User: The target is diphthine synthase from Thermoprotei, possibly just one domain of it, and the binder is an 85-residue minibinder.

Target sequence: MPWLAFVGLGLKLKHLTLEAIEVLKESDIIFLDSYTSVGEDISAETLSSFLKKQVIPVSRRNIEDENGKIIFDALDKGLNVSFAVIGDPFIATTHIALLLYAVRKGIRIKIVHGISIYSVAISCSGLMSYKFGKSATIVYPKEGITYEYFYDVIKENKRRGLHTLLLLDLDAEKGIFMGANEALKLLMEIERKRKERVILENEKVLVIARASLRNQKCIYGAISELVSKDFGPPPHAIIVPGKLHFIEEEALRRFMIK

Starting binder: SEEIEQLVDYFENVFRNGGGTGTFEGFLKQIARYLGNLEGEKARRIDRLVDRYFPLQFEAMSVAGGRRRFREIMREFFRQWRKIL

Backbone model:
């Protein structure tokens, strides 16, 4: 009976677990999610070279519009299939839909977890993990309309003294990755419009570029200073602190602008 | 109905956590097809329904106080979805 494995790759090839490698090598065919994220050194080519196996990139159309037909066709042929995902298969992805459809079809499922941006960003910050509230993604305006939900998430978290992890918009198929500068400017625009004093230009936030990657950069500073700073290549993330404990303040001093 | 309210609650939460992107639109299509056990022409009718409603859903959630409007649009979406089933 064929199986479908959802395999987390982590954020770089060195994050691959022994379990991930075993399952990937055991499968007859490997599909790579090429649209929800990009890894610094993870591609169909690099993963294929590392495993000595063919890796087939799949698009948003393949998985979402075509409801994973390419995957189910392989399973119908009796092949064991791995669906490889940068990070973790079910963190900040829509792949639960594919899992539910496979379960309905009676397909045997395997799940291999991977290191995700959630754990790495929170851990890198030195902030207490249990003090993080809801996270949100800052997204580009679409068709002239600015999405403001992430501003409301910051507002609610701050009311409760909680930290906010902000992920940034991306479209991997178009090569579009929101920079921390752009995200901070968008937040300031929303604040100028709403005037609720949720996030002010003189308050300090943490920018994390390339979390857990070779050229990781963490900078803690006033938003007015950070909007013009160059954080280098994506991916970027932002943490808006809530109420800081003394120890959390000490941890953030490591990253202050000097 | 109670079922429609539960679906509206679920998708409001999904939209809030990432819903300015094509990811929400694609996910809504996948889940609507899944819940209706729909294939073929009925699945294509669901996709067209999502294409019609997604811009309205996005616009409603993009303004202050738009939560009520977003939920009304989602209720109407699921009423139309039920007619396709």

What is the site like?

Reply: It spans helices, strands and loops, mixing hydrophobic side chains with polar and charged ones. All structures and binding effects here come from a model's predictions, not from measurement. Each trial changes the template, meaning the best binder so far. At first that is the starting design, which the model cannot place on the target with confidence.

User: What does F58I, in the binder's third helix, do?

Reply: Predicted affinity stays about the same, so the template is kept. The isoleucine rests against target I145, a reasonable hydrophobic pairing, but there is no reliable placement of the original phenylalanine to compare it with.

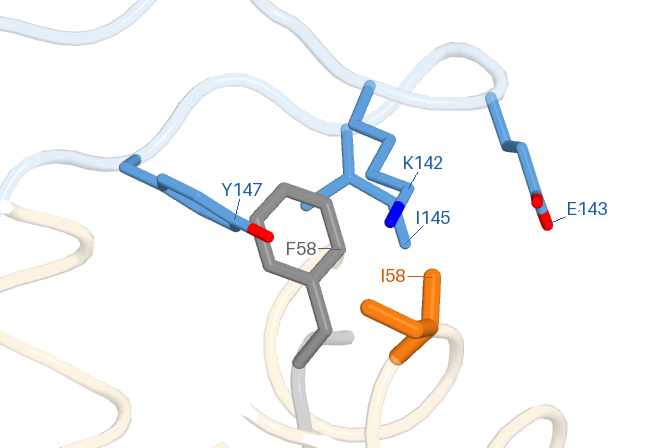
F58I is shown with the old side chain in gray, the new one in orange, and target K142, E143, I145 and Y147 in blue. In every panel, a dashed line is a polar contact in that particular model; only those that persist from model to model count as bonds in the text.

User: And F27R/F54Y/F58K, across the second and third helices?

Reply: The modelled interface is no better or worse, and the changes are dropped. Two aromatic residues become positively charged and another gains a hydroxyl, but the binding arrangement remains uncertain.

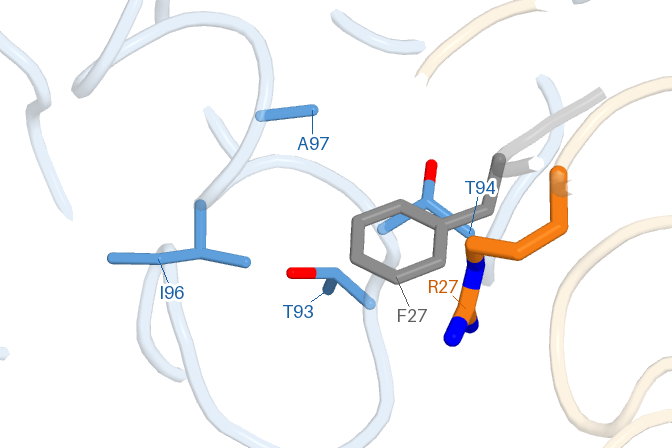
F27R is shown with target T93, T94, I96 and A97.

User: How does Y34D fare in the second helix?

Reply: Predicted binding is weaker, so the tyrosine stays. Trading a broad ring for a short acid may remove useful packing surface, though neither version has dependable contacts to confirm it.

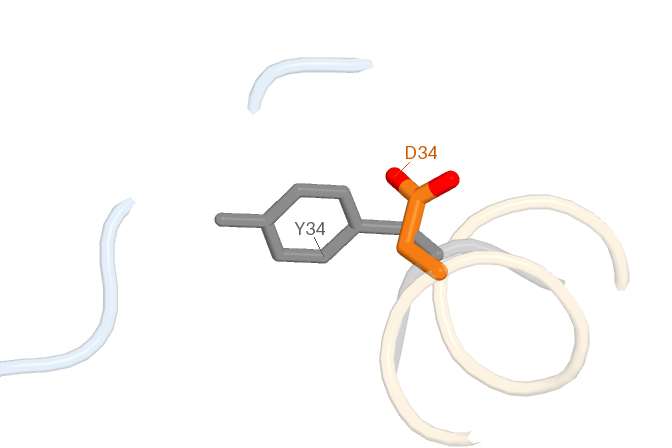
Y34D is shown with the old binder laid onto the new pose and no target residue near enough to draw.

User: What about G36D, further along that helix?

Reply: The modelled interface deteriorates, and glycine is retained. Near a helix end, glycine can adopt backbone shapes that other residues find harder, but without a settled pose that explanation is a guess.

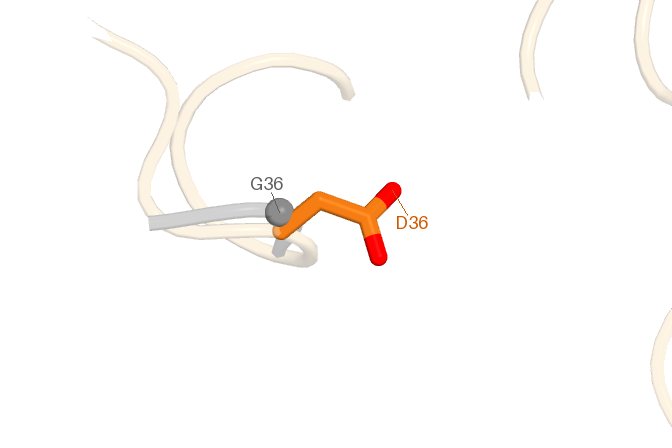
G36D is shown with no target residue close enough to draw.

User: Does I31L, also in the second helix, make a difference?

Reply: Predicted affinity is essentially unchanged, and isoleucine remains. Leucine has the same size and hydrophobic character with different branching, and the binder's position is still unresolved.

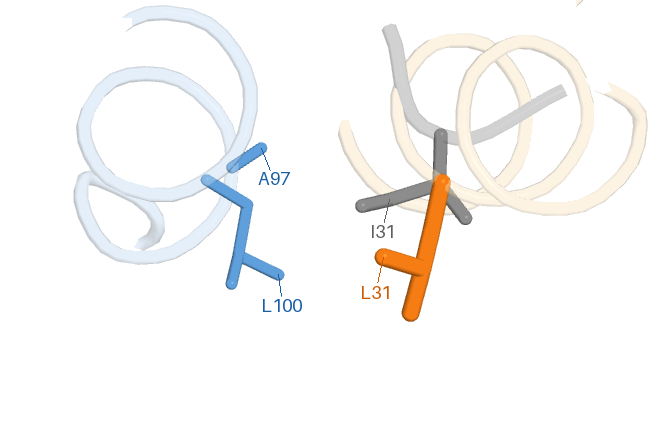
I31L appears beside target A97 and L100.

User: What happens with F27I?

Reply: By the model, this variant is less likely to bind, and it is set aside. Isoleucine is hydrophobic but smaller and less suited to a helix. Either difference could matter, and no trustworthy contacts distinguish them.

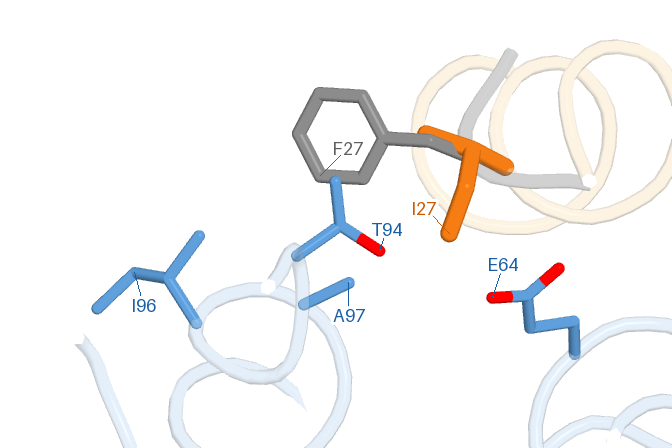
F27I is shown with target E64, T94, I96 and A97.

User: And F27Y/Q30I/E39Y, in the second helix and the following loop?

Reply: Predicted affinity decreases, so none is kept. The trial adds a hydroxyl, removes an amide and swaps an acid for a ring. With the changes combined and the pose uncertain, no single one can be blamed.

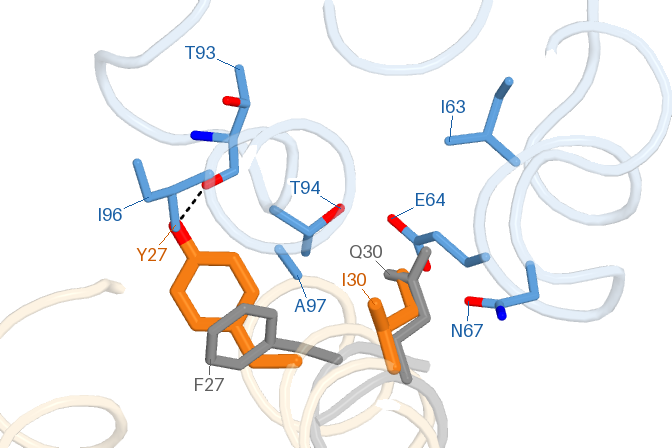
Q30I and F27Y are shown with target I63, E64, N67, T93, T94, I96 and A97.

User: What does reversing a second-helix charge with R33D do?

Reply: It makes predicted binding weaker, and arginine stays. The model settles on no arrangement for either version, so contacts cannot explain the loss.

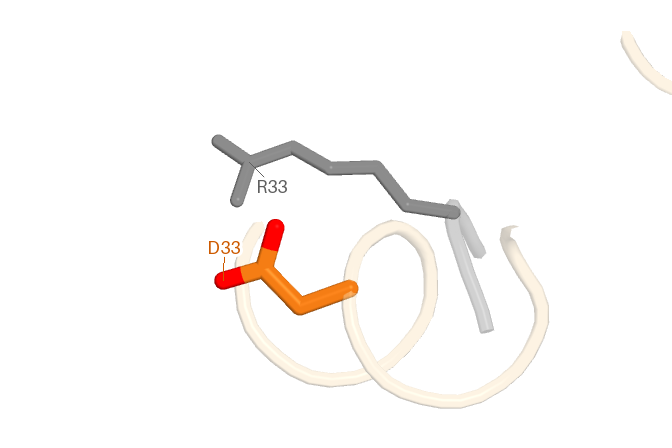
R33D is shown with the old binder laid onto the new pose and no target residue within drawing range.

User: And the neutral R33A?

Reply: The modelled interface deteriorates here too, leaving the starting design as the template. Since both an acid and a small neutral residue do worse, arginine's charge or reach may be useful, although the placement is again unreliable.

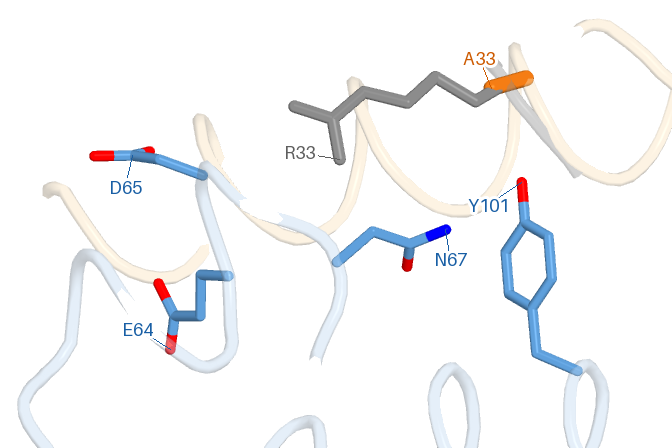
R33A appears with target E64, D65, N67 and Y101.

User: How about N17L, in the first helix?

Reply: Predicted affinity increases, and this variant becomes the template. Where the asparagine version had no clear placement, binder L17 makes a backbone hydrogen bond to T137, on a target strand. That bond does not require a leucine side chain, so the benefit may be indirect: leucine favors helices more than asparagine does and is easier to bury.

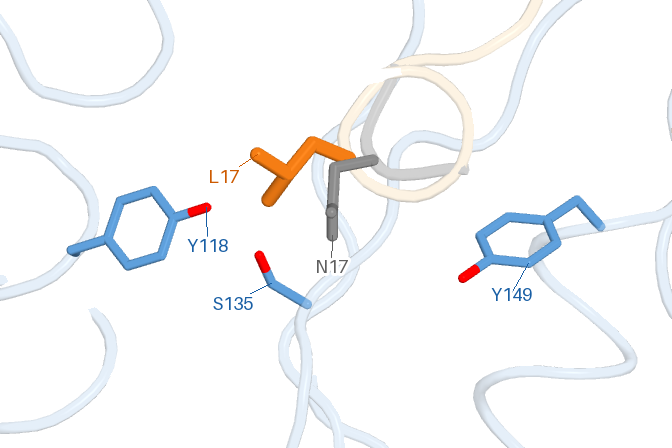
N17L is shown with target Y118, S135 and Y149.

User: What does G18F do next door?

Reply: The modelled interface improves greatly, and G18F joins N17L in the template. Glycine made no consistent contact with the target, whereas phenylalanine lies against the target loop of A92, T93 and T94. Alanine and threonine offer methyl groups, so the ring plausibly covers nonpolar surface that glycine left open. Elsewhere, binder L17 now touches target A136, and binder T23 gains a hydrogen bond to target E64.

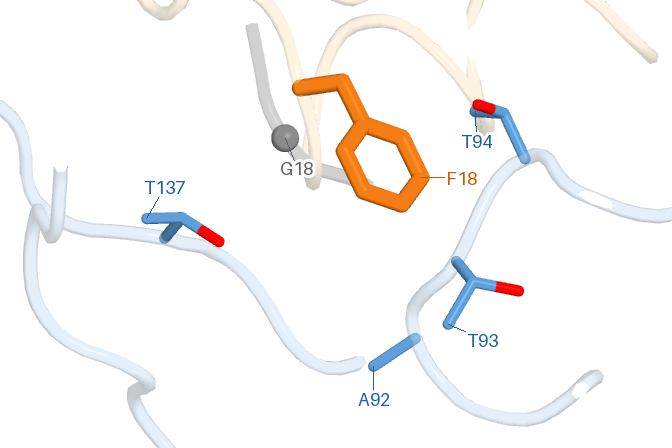
G18F is shown with target A92, T93, T94 and T137.

User: And R16D, in the same helix?

Reply: Predicted binding is about level, so the template stands. The arginine lies against target K134, Y149 and V153 and hydrogen-bonds to the backbone of S135. Aspartate keeps the V153 contact and a backbone-to-backbone bond with target T137, loses the Y149 and S135 interactions, and forms a salt bridge with K134.

Binder F15 also gains packing against target Y149, while binder R67 bonds to that tyrosine's backbone but comes near the similarly charged target K134. The gains and losses appear to cancel.

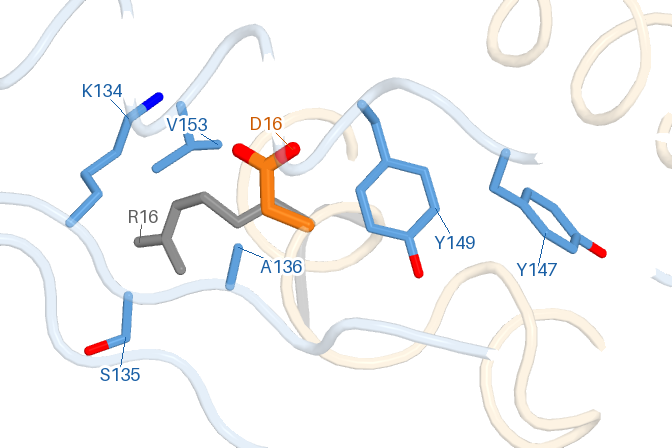
R16D is shown with target K134, S135, A136, Y147, Y149 and V153.

User: What about R16D/G22P/F58A, spread over the first three helices?

Reply: This variant is more likely to bind, by the model, and all three changes enter the template. Binder D16 again pairs with target K134, with the same shifts at binder F15 and R67. At the start of the second helix, glycine only grazed target E64, while proline sits against target R60 and may also stiffen the backbone. Binder A58 keeps the phenylalanine's contact with target Y147 but gives up K142 and I145, and binder T23 loses a hydrogen bond to target R60.

Since R16D alone makes little difference, the gain probably involves G22P, F58A or the combination, which this trial cannot separate.

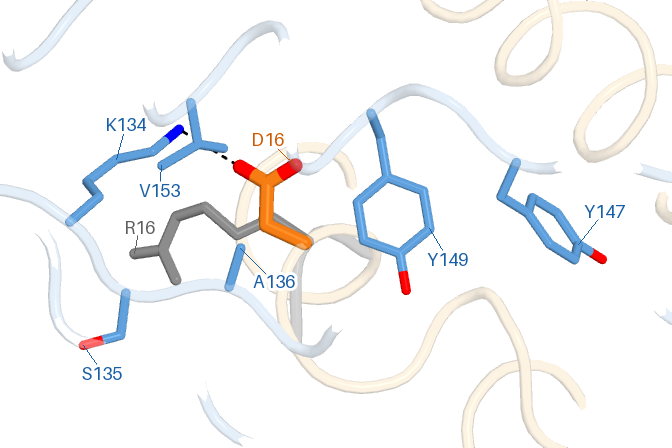
R16D is drawn among target K134, S135, A136, Y147, Y149 and V153.

User: What does A64S do, in the loop after the third helix?

Reply: Predicted affinity holds steady, and alanine is retained. Both residues rest against target R194, and the added hydroxyl brings no evident new interaction.

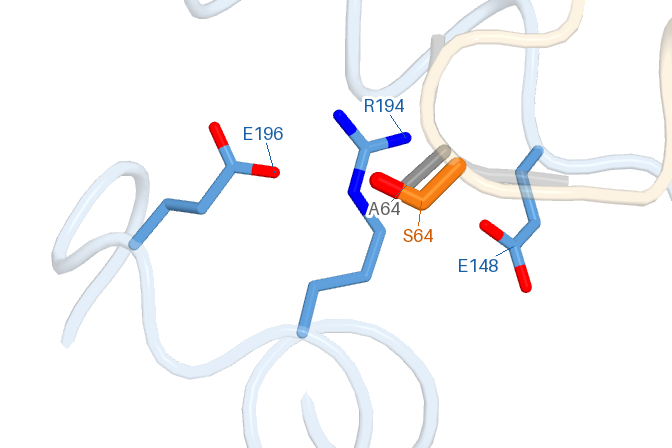
A64S is shown with target E148, R194 and E196.

User: Which design is best overall?

Reply: The one carrying R16D/N17L/G18F/G22P/F58A. Its predicted binding is far stronger than the starting design's, and the model is confident in its interface.

Its sequence: SEEIEQLVDYFENVFDLFGGTPTFEGFLKQIARYLGNLEGEKARRIDRLVDRYFPLQAEAMSVAGGRRRFREIMREFFRQWRKIL

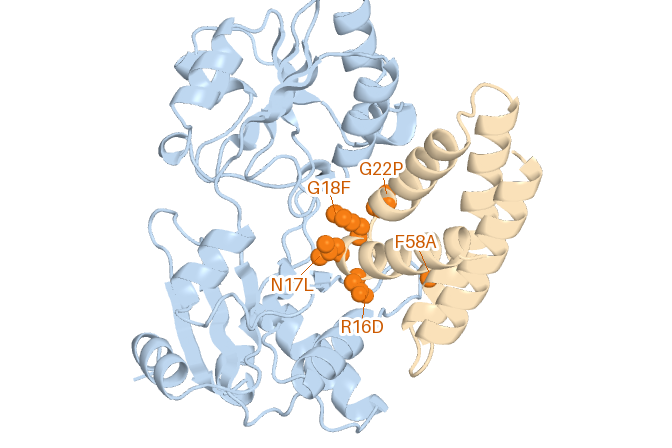
The whole final complex is shown with the target in pale blue, the binder in pale orange, and side chains that differ from the start as orange spheres.

User: So what does this target want from a binder?

Reply: The predictions most clearly favor hydrophobic side chains at the end of the binder's first helix: F18 against target A92 to T94, and L17 against target S135 and A136, with its backbone bonded to T137. Beside them, polar binder residues N13 and D16 engage target K134, though R16D alone brings no net gain.

In the best design's second helix, F27 meets target T94, I96 and A97, I31 meets target A97, and Y34 lies against target L100, Y101 and R104. In hindsight, this packing may explain why F27I and Y34D fare worse. Binder T23, Q30 and N37 add hydrogen bonds to target E64, N67 and R104 respectively. Further along, binder M61 pairs backbones with target E148, and binder R67 forms a salt bridge with target D152. Binder P22 and A58 are supported only as part of a combination.

The predictions favor avoiding F27I, Y34D, G36D, R33D and R33A, with the caution that all were judged on a binder whose pose was uncertain.